# Side-chain changes in a minibinder against a DUF2192 domain-containing protein

The target was a DUF2192 domain-containing protein from the TACK group.

Target sequence: MEANVLKLKDNVQVWLTSSLNDPVSKILAKNSHLTTTQLETFLIDILSDSLSGKSLTYDEKASLRLIKAKISRGAFNRTLKQAKDNVIKSIYTVLLLGYLGVFESIALDPYLEIANKLQDYVAAHKNLSHNDGNIEDHKKLIEMIREELETGLKNLSSP

Starting binder: DDFDSLLTPEGLKLIFQALIIAMKGKRDGNKEEAKEELEELFKDEDSEDAQEFKDILMRVFGLDQ

Predicted starting complex, target first:
């Protein structure tokens, strides 16, 4: 009974660790509205349901936390609400800028360029997992894109 | 709230892709292409909240002209 839950917990925590240690993720998270705790809690919430194919209880989700491990269900839920509120506010910020016509000007072009590069980075990682013939060339491509992203993101975060 | 039901892996992917399409369409002046891409992105979405988000996005970015 508990073995399947423990194996799912290990898989989620491995994915969470790998994703949060990615240099691109770190720069994005550092410059976002999400605290490290909020980001971790949010990812556990959305990933646990997706990976398991069923809803986990909030007690089970709270047990997956890496930072301040073994927090209470109540602490988990409070942090999750804060994270969701911040994600929703970020969506409304972009909608507001769209409504006001800000994207008609070139002022945000560097951020649109970074968004395109982020899509390339995701696509390059997906292709690596499906390509076993030219792994070294694909790894070089991913590293080049990552370095460009790190440089661009650092420049945009230091006005 | 209106977008809380979209805070799932599938919904967040949809929101991310839709926002990029809308921002590029507004920036590049390719409103008809962006409208077509958004309609294609959402064509198989049965969720009322997803369709409402698409409609709001098109209206807010001026793509429904």
């Amino acid at each position: 009974m508990e073995a399947n839950v423990l194996k799912l917990k290990d898989n989620v925590q491995v994915w969470l660790t790998s994703s949060l240690n990615d240099p691109v993720s770190k720069i994005l998270a550092k410059n976002s509205h999400l605290t490290t705790t909020q980001l971790e809690t949010f990812l556990i919430d959305i990933l646990s349901d997706s990976l398991s194919g069923k809803s986990l209880t909030y007690d089970e989700k709270a047990s997956l936390r890496l930072i301040k491990a073994k927090i209470s269900r109540g602490a988990f839920n409070r942090t999750l609400k804060q994270a969701k509120d911040n994600v929703i506010k970020s969506i409304y910020t972009v909608l507001l800028l769209g409504y006001l016509g800000v994207f008609e000007s070139i002022a945000l072009d560097p951020y649109l360029e970074i968004a395109n590069k982020l899509q390339d980075y995701v696509a390059a990682h997906k292709n690596l997992s499906h390509n076993d013939g030219n792994i070294e060339d694909h790894k070089k491509l991913i590293e080049m894109i990552r370095e460009e992203l790190e440089t661009g993101l650092k420049n945009l975060s230091s006005p | 709230d209106d977008f809380d039901s979209l805070l799932t892996p599938e919904g967040l992917k949809l929101i991310f892709q839709a926002l990029i399409i809308a921002m590029k369409g507004k920036r590049d002046g390719n409103k008809e292409e962006a409208k077509e891409e958004l309609e294609e992105l959402f064509k198989d979405e049965d969720s009322e909240d997803a369709q409402e988000f698409k409609d709001i996005l098109m209206r807010v970015f001026g793509l429904d002209q």

All structures and binding effects here were computed rather than measured, and experiments might show something different.

## K26V

Within the binder, K26V left predicted affinity about the same. Lys26, on helix 1, had lain against the target's Phe103 and formed a salt bridge with Glu104. Valine still touched both, and the binder's Lys31 took over the bridge, which may have offset the loss. The starting design remained the template, the best so far and the basis for the next mutant.

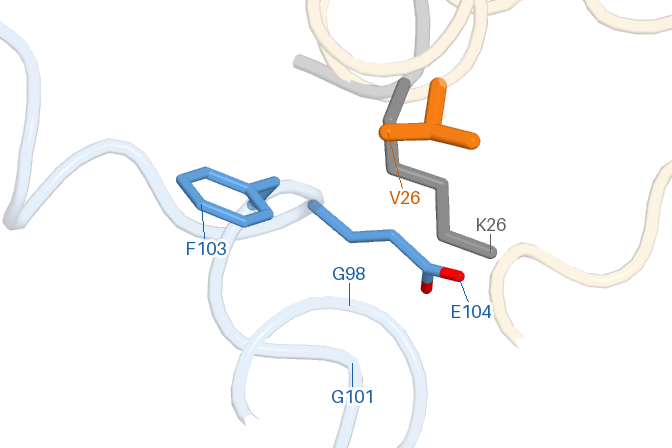
K26V, with the old side chain gray, the new one orange, and target residues including Phe103 and Glu104 blue. Dashes in these pictures mark polar contacts in a single prediction; some don't hold up in repeat predictions, and the text doesn't count them.

## M23W + K26V

Predicted affinity after M23W + K26V stood far above that of the template. Met23, on helix 1, had reached the target's Phe103 and Leu112; tryptophan kept both and added Leu108 and Tyr111. Since K26V alone had been neutral, the gain probably came from the broad indole ring covering more of this hydrophobic patch. Both changes entered the template.

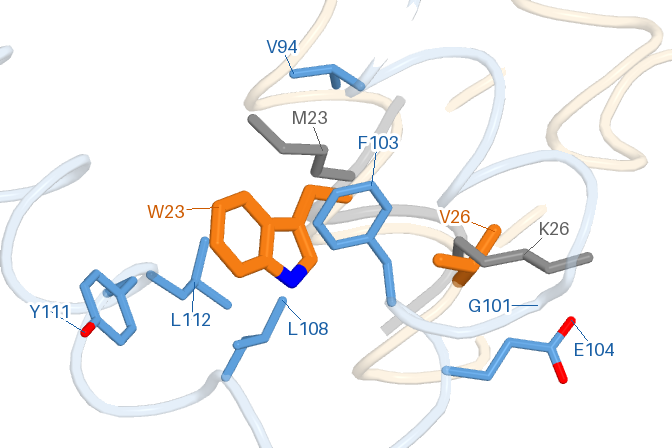
M23W + K26V beside target Phe103, Glu104, Leu108, Tyr111 and Leu112.

## R27T

R27T was predicted to yield a much looser binder. Arg27 had stretched from helix 1 along the target's Ser105, Ile106 and Leu112 and paired with Asp109. Threonine has neither that reach nor the charge, a plausible cause, although the mutant could not be placed reliably on the target. Arginine stayed.

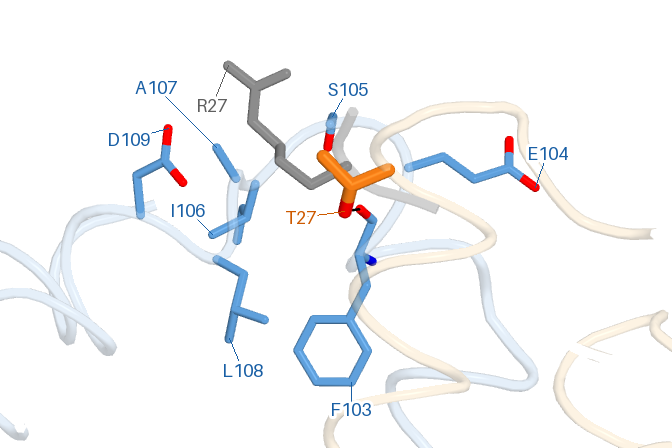
R27T near target Ser105, Ile106 and Asp109.

## P9T

For the binder carrying P9T, modelled association was strongly disfavored relative to the template. Pro9, early in helix 1, had rested against the target's Ile46 and Leu47. No dependable binding arrangement emerged with threonine, whose small, polar side chain may have suited that greasy surface poorly. The change was dropped.

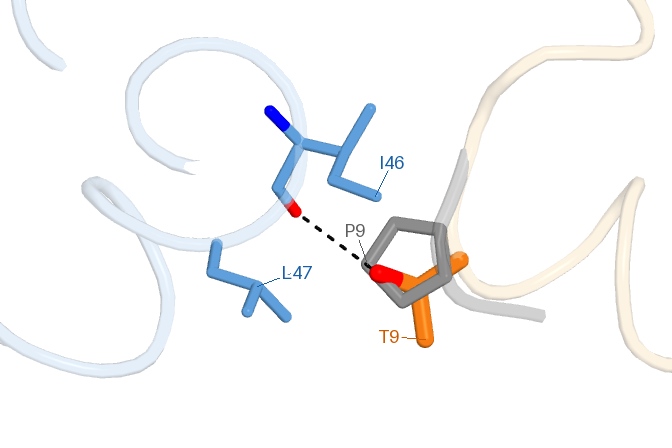
P9T beside target Ile46 and Leu47.

## K13Y

The K13Y change increased the binder's predicted affinity. Neither lysine nor tyrosine at this helix 1 position held a consistent contact with the target. Elsewhere, the binder's Arg27 lost its packing against target Asp109 but kept the salt bridge. The contacts did not explain the gain, but Tyr13 was carried forward.

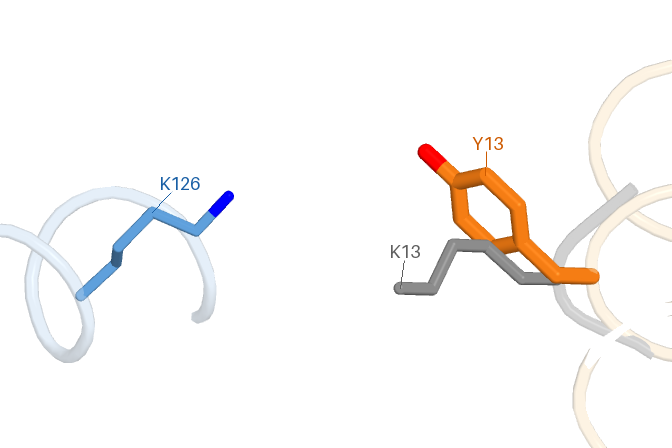
K13Y with target Lys126.

## F3I + R27Y

Computed affinity after F3I + R27Y fell far below the template's. In the binder's N-terminal loop, Ile3 kept phenylalanine's contact with target Tyr92 and added Ile88 and Ile91. Tyr27 lay along target Ser105, Ile106 and Ala107, without the bridge to Asp109. The binder's Trp23 exchanged target Leu112 for Ala107 and a hydrogen bond to the Ile106 backbone, while its Lys24 lost a hydrogen bond to target Asn116. The missing charge was a likely culprit, but neither change was tested alone, and neither was kept.

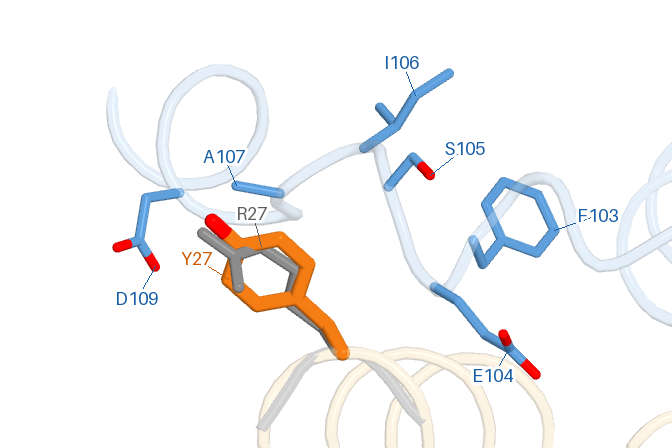
R27Y near target Ser105, Ile106, Ala107 and Asp109.

## F16L + V26F

F16L + V26F yielded a far looser binder in the prediction. On helix 1, Phe16 had leaned on the target's Gln119, and Val26 on its Phe103 and Glu104. The mutant gave no trustworthy complex, so lost surface at position 16 could not be distinguished from crowding at 26. The template stood.

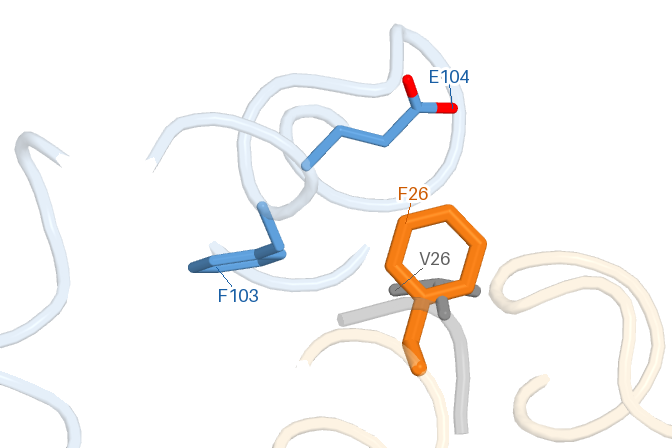
V26F beside target Phe103 and Glu104.

## F61A

With F61A, predicted association was disfavored relative to the template. Phe61, on helix 3, had covered the target's Gly98 and Phe103, whereas alanine made no lasting contact. The backbone hydrogen bond between binder Val60 and target Tyr99 also disappeared. A helical glycine leaves room for a large side chain, and a methyl group was presumably too small to fill it. Phe61 was retained.

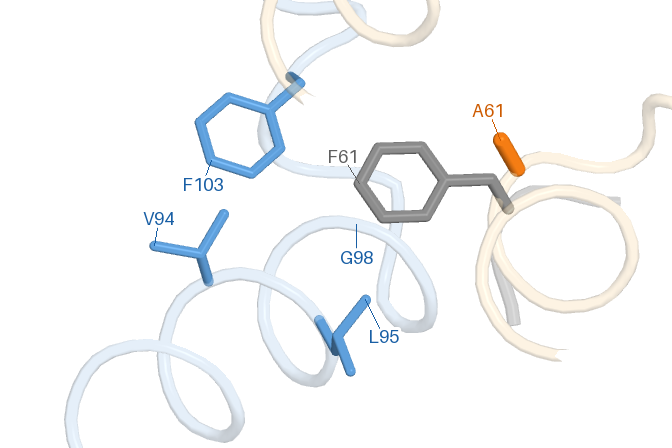
F61A facing target Val94, Leu95, Gly98 and Phe103.

## F3L + D4E + F16Y

Together, F3L + D4E + F16Y did not appreciably alter predicted affinity. Leu3 kept target Tyr92 and added Ile88 and Ile91. Asp4, in the same binder loop, had only grazed target Ile88, while the longer glutamate formed a salt bridge with Lys84. Tyr16 stayed against target Gln119 and hydrogen-bonded to its backbone. The added contacts brought no net benefit, perhaps because polar groups must shed water to pair, and the template was unchanged.

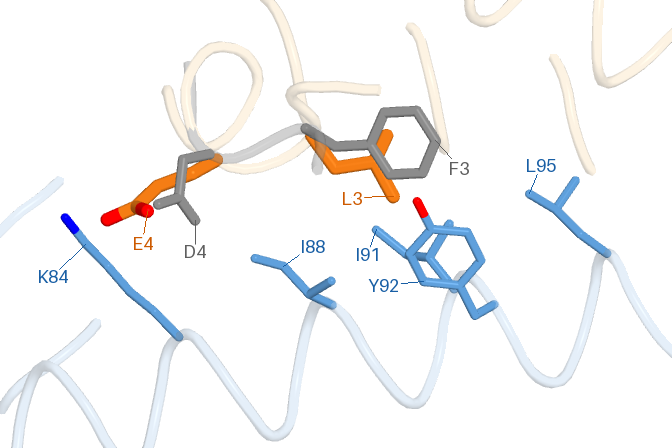
F3L + D4E near target Lys84, Ile88, Ile91 and Tyr92.

## W23L + F61L

Modelled affinity after W23L + F61L stood far below the template's. The binder's Trp23 and Phe61 had both met target Phe103, with the tryptophan extending to Leu108, Tyr111 and Leu112 and the phenylalanine to Gly98. The mutant's placement was uncertain, and it was discarded. Leucine is hydrophobic too, so size or ring shape probably mattered at one or both sites.

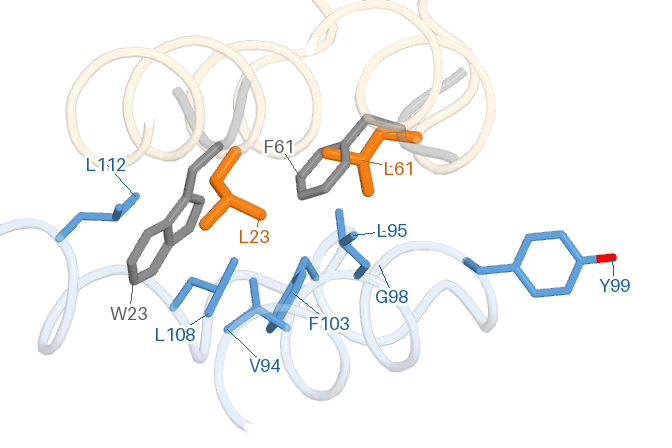
W23L + F61L with target Gly98, Phe103, Leu108 and Leu112.

## R27I + L57I

Applied to the template, R27I + L57I was predicted to loosen binding greatly. Ile27 touched target Glu104 and Leu112, giving up Ile106 and the Asp109 bridge. On helix 3, Ile57 met target Leu95 as leucine had. The binder's Val26 lost target Phe103, and its Val60 gained Gly98 but lost the hydrogen bond to Tyr99. The result again suggested a need for arginine, though L57I may have contributed. Both changes were dropped.

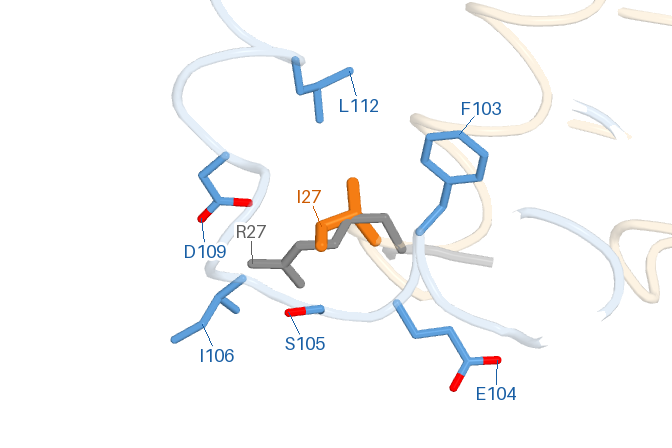
R27I among target Glu104, Ile106, Asp109 and Leu112.

## D2Y + R27D + F61V

For the binder carrying D2Y + R27D + F61V, computed association was heavily disfavored. In the template, the loop residue Asp2 had hydrogen-bonded to target Tyr92, Arg27 had paired with target Asp109, and Phe61 had covered target Gly98 and Phe103. Asp27 might have repelled Asp109, and valine offered less surface than phenylalanine. Without a credible complex or separate tests, the loss could not be apportioned. None was kept.

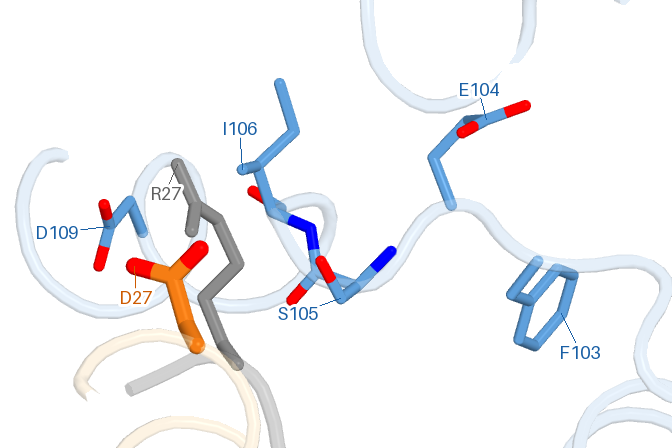
R27D near target Glu104, Ile106 and Asp109.

## P9W + K24A

The P9W + K24A changes left expected affinity essentially unaltered. Trp9 kept target Ile46 and exchanged Leu47 for the target's Trp15. Ala24 lost lysine's hydrogen bond to target Asn116 and merely brushed Leu112, while the binder's Ile15 lost contact with target Ile91. Proline was thus replaceable here, possibly because tryptophan offered more nonpolar surface than threonine had, though opposing effects of the two changes could have cancelled. The template stayed.

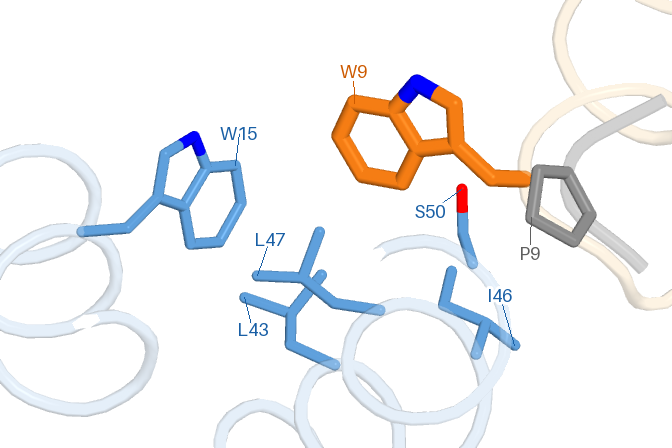
P9W beside target Trp15, Ile46 and Leu47.

## W23I

Predicted affinity after W23I stood below that of the template. Isoleucine held on to target Phe103 but no longer reached Leu108, Tyr111 or Leu112. New contacts from the binder's Phe53 and Phe61, to target Ile91 and Leu95 respectively, did not make up the difference. This single change supported the idea that tryptophan's breadth mattered, and Trp23 remained.

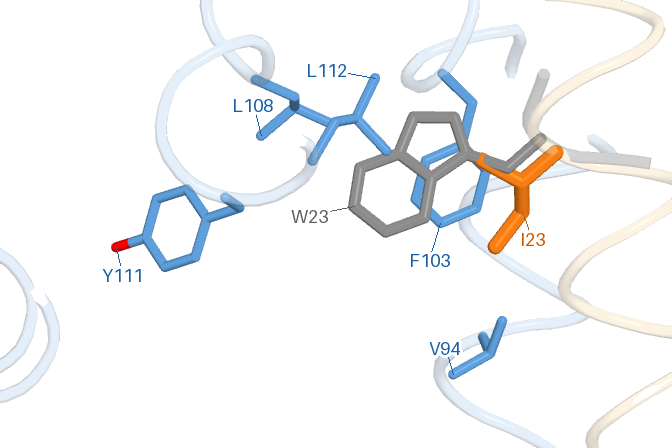
W23I facing target Phe103, Leu108, Tyr111 and Leu112.

## L19F + W23Y

L19F + W23Y yielded a much weaker predicted binder. On helix 1, Phe19 added target Ile91 and Leu95 to leucine's contact with Val94. Tyr23 kept target Phe103 and Leu108 but lost Tyr111 and Leu112, instead hydrogen-bonding to Asp109 and the backbone of Leu108 and Asp109. Those bonds may have been a poor trade for hydrophobic cover, or Phe19 may have been too bulky. Neither change went forward.

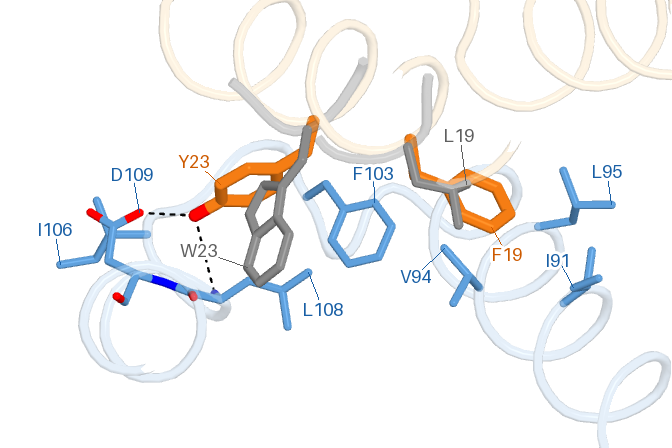
L19F + W23Y with target Ile91, Val94, Leu95, Phe103, Leu108 and Asp109.

## D4E + E10D + I20L

For the binder carrying D4E + E10D + I20L, predicted association was favored over the template. Glu4 again replaced a glancing contact at target Ile88 with a salt bridge to Lys84. On helix 1, position 10 had no persistent target contact with either acid, and Leu20 met target Ala115 and Gln119 as isoleucine had. The bridge was the visible difference, but it had also appeared in a neutral mutant, so it could not take sole credit. All three changes were kept.

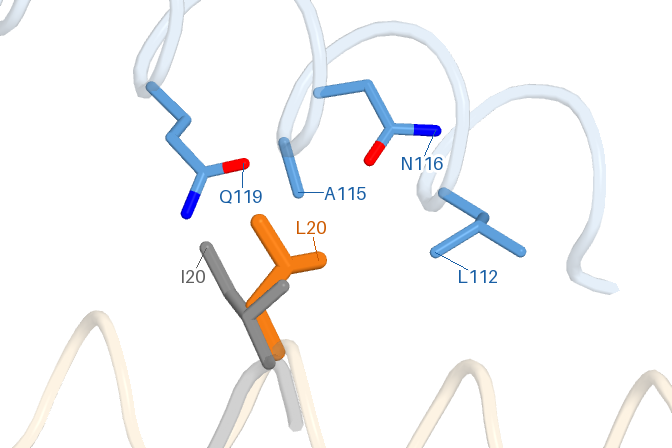
I20L beside target Ala115 and Gln119.

## The final design

The best design combined D4E + E10D + K13Y + I20L + M23W + K26V and was predicted to bind far better than the start.

Final binder: DDFESLLTPDGLYLIFQALLIAWKGVRDGNKEEAKEELEELFKDEDSEDAQEFKDILMRVFGLDQ

Its interface was modelled with confidence. Here the binder's Tyr13 lay against target Val122 and Lys126, contacts that had not been consistent when it was introduced.

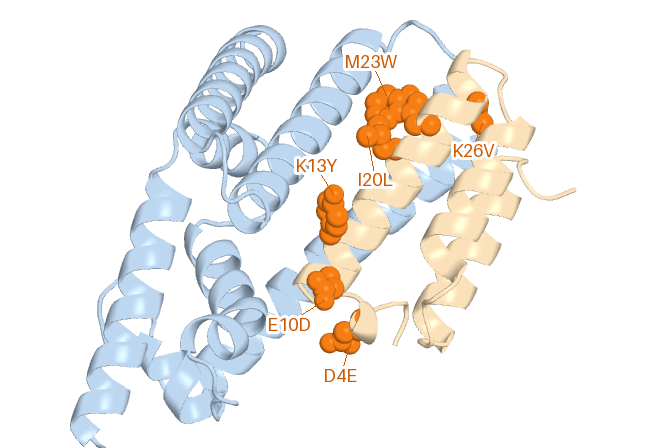
The final complex, with the target pale blue, the binder pale orange, and side chains that differ from the start as orange spheres.

## What this target wants from a binder

The predictions most clearly favored three binder residues: a broad tryptophan at 23 over target Phe103, Leu108, Tyr111 and Leu112; a long, positive arginine at 27 paired with target Asp109; and a phenylalanine at 61 over target Gly98 and Phe103.

Around these, the favored design laid nonpolar side chains along the target's helices: Leu7, Pro9 and Leu12 by target Phe42, Ile46 and Leu47; Ile15, Leu19 and helix 3 by target Ile91, Val94 and Leu95; and Phe16 and Leu20 by target Gln119. In the binder, tyrosine at 13 helped for unclear reasons, valine sufficed at 26, and Glu4, Asp10 and Leu20 were favored as a set.

The predictions argued against smaller side chains at binder positions 23 or 61, threonine at 9, and every replacement tried for Arg27, although several of those changes came only in combination. Extra contacts alone did not ensure tighter predicted binding.